The target is a LuxR-type helix-turn-helix domain protein from Alphaproteobacteria, a member of a family known for binding DNA. The site is a mostly helical surface with adjoining loops and a little strand, and the binder is a 125-residue nanobody.

Target sequence: MTGDDPLAVDADEEARLRELMRLLRKADAAAGAEEELIGEFRIPRSRIPERHIEGIRTLTKTEAAVLRFLGWGRANADIATLLVISENTVRVHLNNMCRKLELDGVRELNALAGLFFHPLT

Starting nanobody: QVQLVESGGGSVQAGGSLRLSCVASGDTSSFYTMGWFRQAPGKEREGVAALLVPIGDTYYADSVKGRFTVSLDNAKNTVYLQMNSLKPEDTALYYCAALDLRSVQSPGVELQFYWGQGTQVTVSA

Here is the predicted structure of the unmutated complex.
Amino acid sequence: MTGDDPLAVDADEEARLRELMRLLRKADAAAGAEEELIGEFRIPRSRIPERHIEGIRTLTKTEAAVLRFLGWGRANADIATLLVISENTVRVHLNNMCRKLELDGVRELNALAGLFFHPLT
Amino acid sequence: QVQLVESGGGSVQAGGSLRLSCVASGDTSSFYTMGWFRQAPGKEREGVAALLVPIGDTYYADSVKGRFTVSLDNAKNTVYLQMNSLKPEDTALYYCAALDLRSVQSPGVELQFYWGQGTQVTVSA
Repeated sequence: MTGDDPLAVDADEEARLRELMRLLRKADAAAGAEEELIGEFRIPRSRIPERHIEGIRTLTKTEAAVLRFLGWGRANADIATLLVISENTVRVHLNNMCRKLELDGVRELNALAGLFFHPLT
Repeated sequence: QVQLVESGGGSVQAGGSLRLSCVASGDTSSFYTMGWFRQAPGKEREGVAALLVPIGDTYYADSVKGRFTVSLDNAKNTVYLQMNSLKPEDTALYYCAALDLRSVQSPGVELQFYWGQGTQVTVSA
């Protein structure tokens, strides 16, 4: 196995992501941010692409939990352990979320999860 | 030093109930997940129930859903497993487990479980 993971973030990409998140936080503060719920987590609405708002509101409790762990960088096997479900069930949740958010695949879902939940700062 | 101590195991007949307790001590302020696992002789350990500490959400294995309830008393640092309608296949050594937020939230870091010593549950037909 080559070890190439298309979801891996190198040091330069991490720095760019950190700077982007910092600018978003400044914009949120300036806008007097409205918030959206993903499960029980409140996310500034300015971080959520308009086309995804409706789909985000349809996520189940379990889907929201999967999304948060995904944004924290957990692999499917770890998510399965954390939620006491099979790895196959995790993949079903990922696919359902891709459908609800009209995404082409899990790579885009990971990017959104990181935007919403990555523990920057 | 984190310690998890289970209690409440025992023998019951099928259809009976038991309530397990797990008291956590030490630096527990950063626990993100607490839950229960079980292992029957000759079988792999399996997850039974999980609770996400900050938000209170609960998750259950399909084999126990509707019969078992996990709950947390934050004031006592105690997680409970209420087990109703017990079946012989529920016979196992039950372990309390906890996960620290730092390991859960850190990409590339293996999940770091704290484990209790286990409490035996035996369900006779």

Residues are numbered sequentially along each chain, not by an antibody scheme. All structures and binding effects here are computed predictions, and none has been measured. Each round alters the incumbent, the best design so far, and is compared with it.

## Round 1: Position 107

Problem: What does P107Y do in the binder's CDR3 loop?

Solution: The modelled interface deteriorates sharply. Pro107 rests against target Gly73, whereas the tyrosine variant cannot be placed with confidence. The large ring may fit this spot poorly.

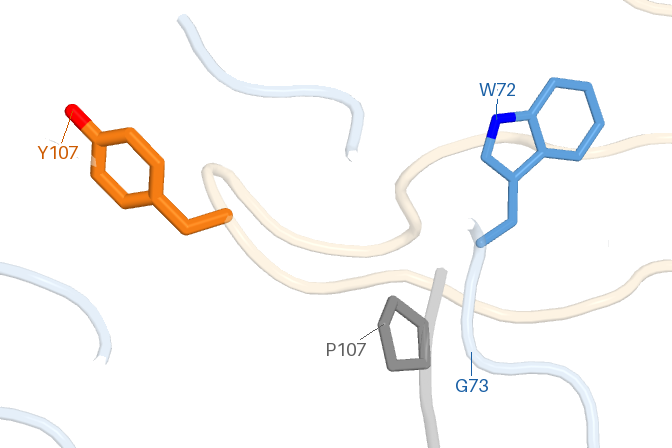
P107Y laid onto the earlier pose near Trp72 and Gly73, with the old side chain gray, the new one orange and target residues blue. In every panel, a dashed line is a polar contact in that particular model; some don't hold up in repeat predictions, and the text doesn't count them.

## Round 2: Position 59

Problem: How does Y59N fare in CDR2?

Solution: It causes a large deterioration in the modelled interface. Tyr59 lies against target Lys61, Thr62 and Leu83, and with asparagine no reliable pose emerges. A small polar amide probably cannot replace the ring's broad packing surface.

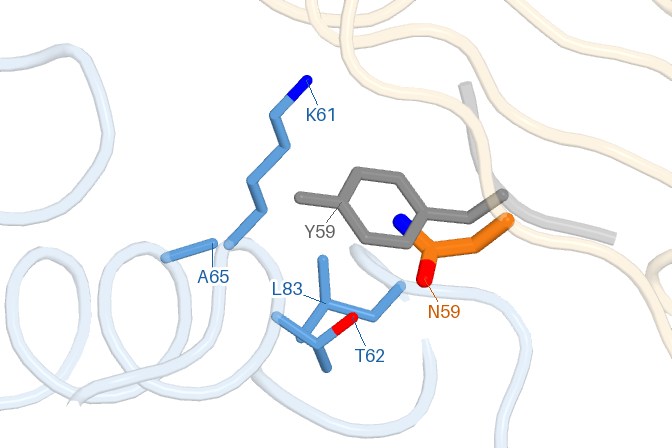
Y59N with target Lys61, Thr62, Ala65 and Leu83.

## Round 3: Position 109

Problem: What follows from V109R in CDR3?

Solution: The modelled interface improves, and Arg109 is carried forward. Both valine and arginine hydrogen-bond to target Arg74 through their backbone, while binder Ile55 loses its contact with target Phe41. These contacts do not explain the gain.

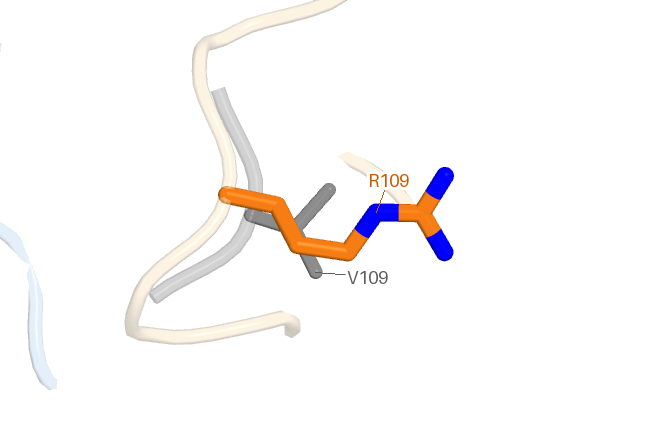
V109R, with no target residue close enough to draw.

## Round 4: Position 113

Problem: Can F113L serve in CDR3?

Solution: The modelled interface deteriorates badly. Phe113 packs against target Thr81, and the leucine variant has no dependable pose. The aromatic ring may supply reach or loop support that leucine lacks.

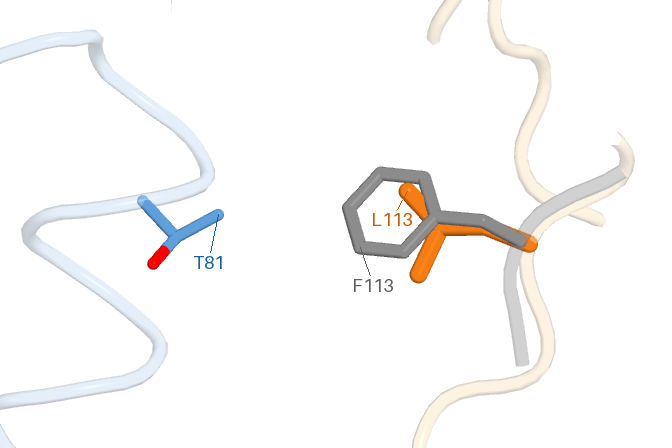
F113L laid onto the earlier pose beside target Thr81.

## Round 5: Positions 32 and 52

Problem: What happens with Y32L in CDR1 and L52F in CDR2?

Solution: Together they make the modelled interface deteriorate steeply. Tyr32 hydrogen-bonds to target Arg68 and meets Phe69 and Trp72, while binder Leu52 only grazes Arg68 and Phe69. The variant's pose is uncertain, and either the lost tyrosine or the added bulk could be responsible.

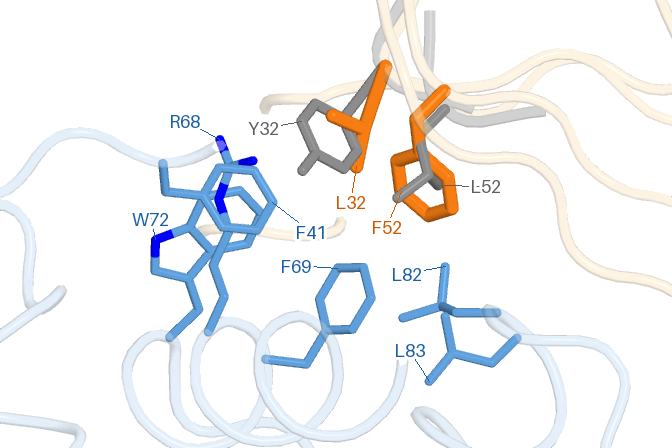
Y32L and L52F among target residues including Arg68, Phe69 and Trp72.

## Round 6: Positions 59 and 107

Problem: How does the binder respond to Y59F with P107L?

Solution: The modelled interface holds level, so the incumbent stays. On the target, Phe59 keeps Leu83 and trades Lys61 for Thr62, while Leu107 swaps Gly73 for Trp72 and His118. Binder Ser103 loses its backbone hydrogen bond to target Arg74.

The ring at 59 seems more important than its hydroxyl, and proline at 107 seems replaceable, though the two substitutions could offset each other.

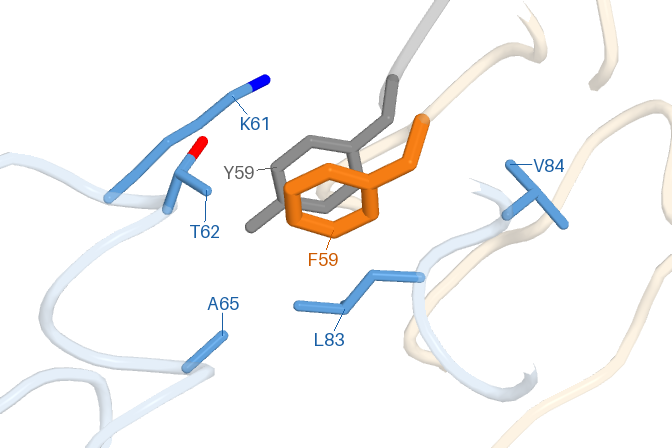
Y59F near target Lys61, Thr62 and Leu83.

## Round 7: Position 54

Problem: What does P54E bring to CDR2?

Solution: It improves the modelled interface and joins the incumbent. Pro54 has no lasting target contact, but Glu54 forms a salt bridge with target Arg68 and packs against Phe41. Binder Ile55 also regains that phenylalanine.

The new charge pair plausibly outweighs the losses: binder Tyr32 no longer hydrogen-bonds to target Arg68, and binder Asp57 and Tyr59 stop packing against target Lys61.

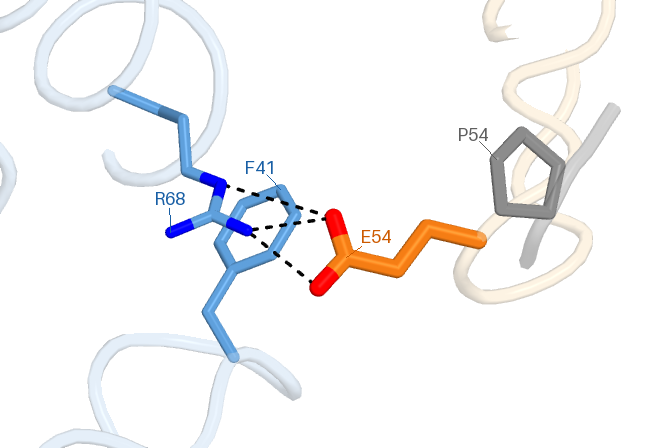
P54E beside target Phe41 and Arg68.

## Round 8: Position 101

Problem: What is the effect of L101F in CDR3?

Solution: The modelled interface deteriorates. Leu101 sits against target Trp72, but Phe101 finds no consistent partner, and a new contact between binder Leu99 and target Leu82 does not compensate. Leucine's branched shape may fit beside the tryptophan better than a rigid ring.

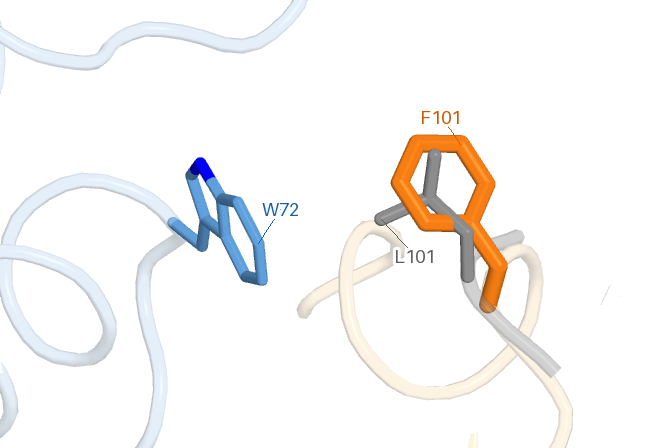
L101F next to target Trp72.

## Round 9: Position 110

Problem: Does E110D in CDR3 make a difference?

Solution: The modelled interface is essentially unchanged, and Glu110 stays. Both acids merely brush target Arg74, so the shorter side chain probably has little to lose.

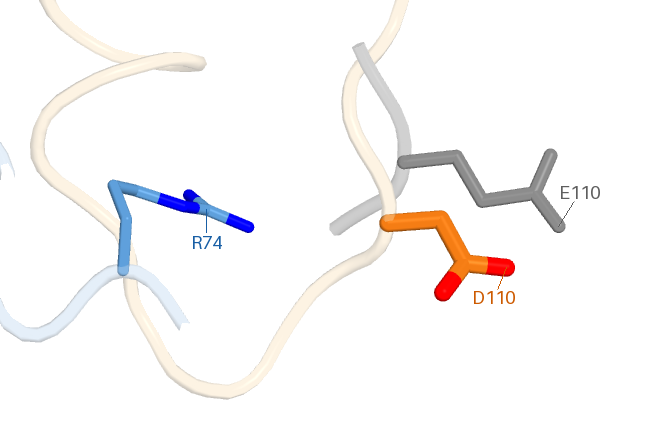
E110D near target Arg74.

## Round 10: Positions 33 and 55

Problem: What comes of T33W in CDR1 with I55T in CDR2?

Solution: The pair improves the modelled interface, and both substitutions are kept. Thr33 scarcely reaches target Leu82, whereas Trp33 packs against it and hydrogen-bonds to its backbone. Thr55 retains isoleucine's contacts with target Glu40 and Phe41.

Binder Asp57 and Tyr59 return to target Lys61, while binder Val104 and Phe113 let go of target Leu82 and Thr81, respectively. Tryptophan's new contacts are suggestive, but this round cannot divide the credit.

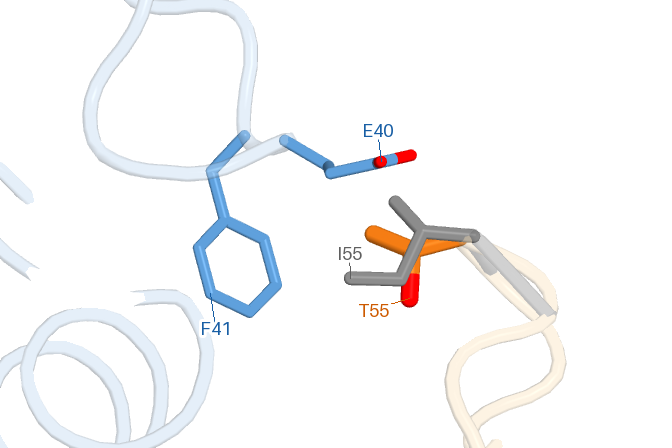
I55T beside target Glu40 and Phe41.

## Round 11: Position 33

Problem: Where does W33M take the design?

Solution: A large deterioration of the modelled interface follows. Met33 still packs against target Leu82 but has no side-chain donor to replace tryptophan's hydrogen bond. Binder Leu52, Tyr59 and Gln105 each lose a contact, although Tyr32 and Val104 gain one. Hydrophobic contact alone appears to be a poor substitute for the indole's shape and NH group.

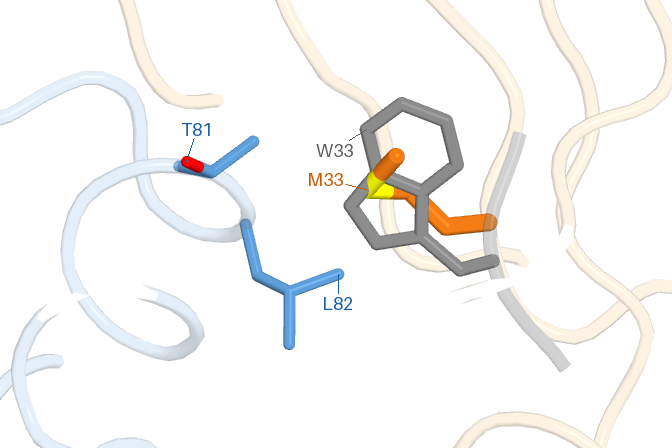
W33M near target Thr81 and Leu82.

## Round 12: Positions 33 and 57

Problem: How do W33F and the CDR2 substitution D57F fare together?

Solution: The modelled interface deteriorates severely. Like methionine, Phe33 keeps the packing against target Leu82 and loses the hydrogen bond. Phe57 removes Asp57's like-charge approach to target Glu40 and packs against both Glu40 and Lys61.

Nearby, binder Thr55 and Tyr59 shed contacts and Thr58 loses its backbone hydrogen bond to target Lys61, despite gains in CDR3. The result fits a need for tryptophan at 33, but D57F may contribute.

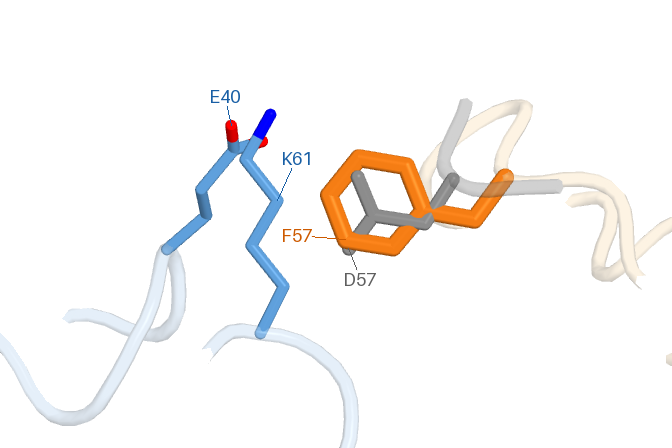
D57F with target Glu40 and Lys61.

## Round 13: Positions 52 and 99

Problem: What results from L52R in CDR2 and L99Q in CDR3?

Solution: The modelled interface deteriorates heavily, leaving no trustworthy pose. In the incumbent, Leu52 packs against target Phe69 and Leu99 lightly touches target Leu82. Arginine would bring positive charge near target Arg68, and glutamine replaces a hydrophobic group with a polar one. Either could be costly.

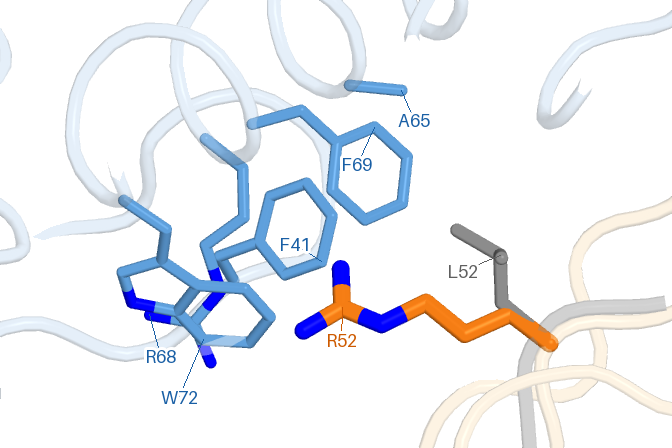
L52R laid onto the earlier pose near target Arg68, Phe69 and Trp72.

## Round 14: Position 111

Problem: How does L111F sit in CDR3?

Solution: It leaves the modelled interface about where it was, and Leu111 remains. Both side chains pack against target Arg74, Asp78 and Leu82, suggesting room for either shape. Elsewhere, binder Phe37 in the framework loses target Thr81, and binder Tyr59 loses target Lys61.

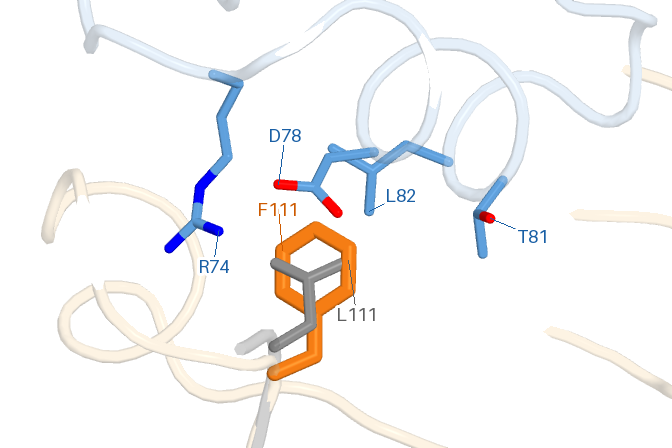
L111F among target Arg74, Asp78, Thr81 and Leu82.

## Round 15: Position 58

Problem: What does T58L change in CDR2?

Solution: The modelled interface neither improves nor deteriorates appreciably, so the incumbent stands. Thr58's backbone hydrogen bond to target Lys61 disappears, and Leu58 makes no stable contact. Binder Tyr59 shifts from target Lys61 to Val84. The bond seems dispensable here.

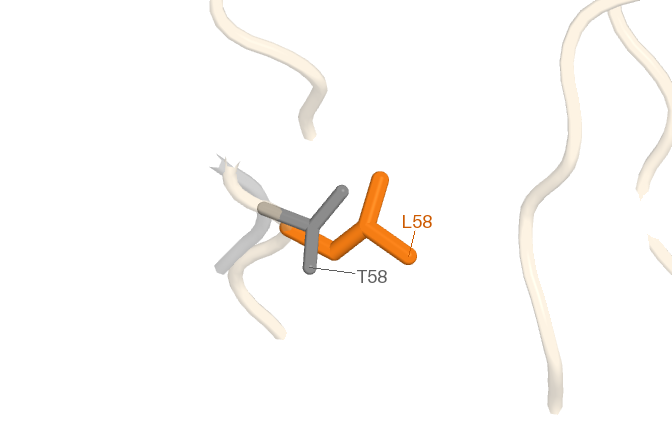
T58L, with no target residue within drawing range.

## Round 16: Position 59

Problem: What happens with Y59I?

Solution: The modelled interface deteriorates greatly. Ile59 keeps target Leu83 and adds Val84, but loses tyrosine's contacts with Lys61 and Thr62. Binder Leu52, Glu54 and Thr55 also lose packing, despite new contacts that include a salt bridge from binder Asp57 to target Lys61. Taken with asparagine and phenylalanine, isoleucine suggests that this position needs an aromatic ring, beyond simple hydrophobicity.

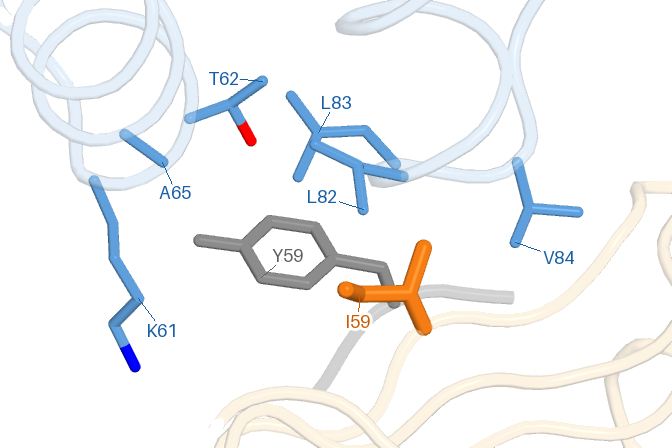
Y59I near target Lys61, Thr62, Leu83 and Val84.

## The resulting design

The best design carries T33W, P54E, I55T and V109R. Its modelled interface is confidently placed and greatly improved over the start.

Final nanobody: QVQLVESGGGSVQAGGSLRLSCVASGDTSSFYWMGWFRQAPGKEREGVAALLVETGDTYYADSVKGRFTVSLDNAKNTVYLQMNSLKPEDTALYYCAALDLRSVQSPGRELQFYWGQGTQVTVSA

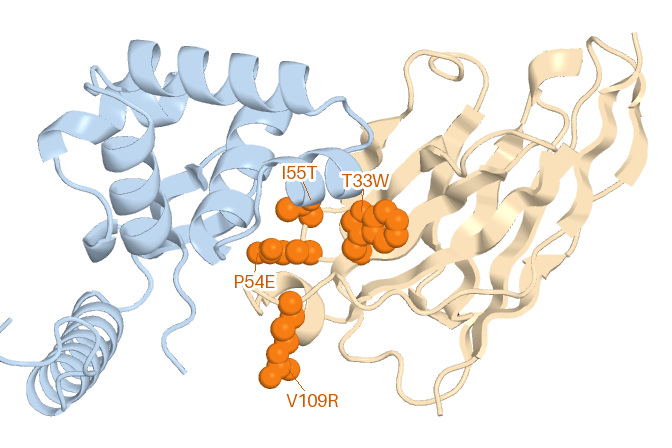
The whole final complex, with the target pale blue, the binder pale orange and side chains that differ from the start as orange spheres.

## What this target wants

The predictions favor tryptophan at binder position 33, packing against target Leu82 and bonding to its backbone. They also favor glutamate at 54 opposite target Arg68, and an aromatic ring at 59 against target Thr62 and Leu83. Arg109 is preferred for unclear reasons, and Thr55 is supported only alongside Trp33.

Binder Tyr32, Leu52, Leu101 and Val104 cover the target's aromatic Phe69 and Trp72, while the CDR3 backbone hydrogen-bonds to target Arg74. Binder positions 58, 110 and 111 tolerate the substitutions tried but gain nothing.

The models argue against methionine at 33, non-aromatic residues at 59, phenylalanine at 101, tyrosine at 107 and leucine at 113. Replacing Tyr32 or Leu52 also looks risky, though that evidence comes only from paired substitutions.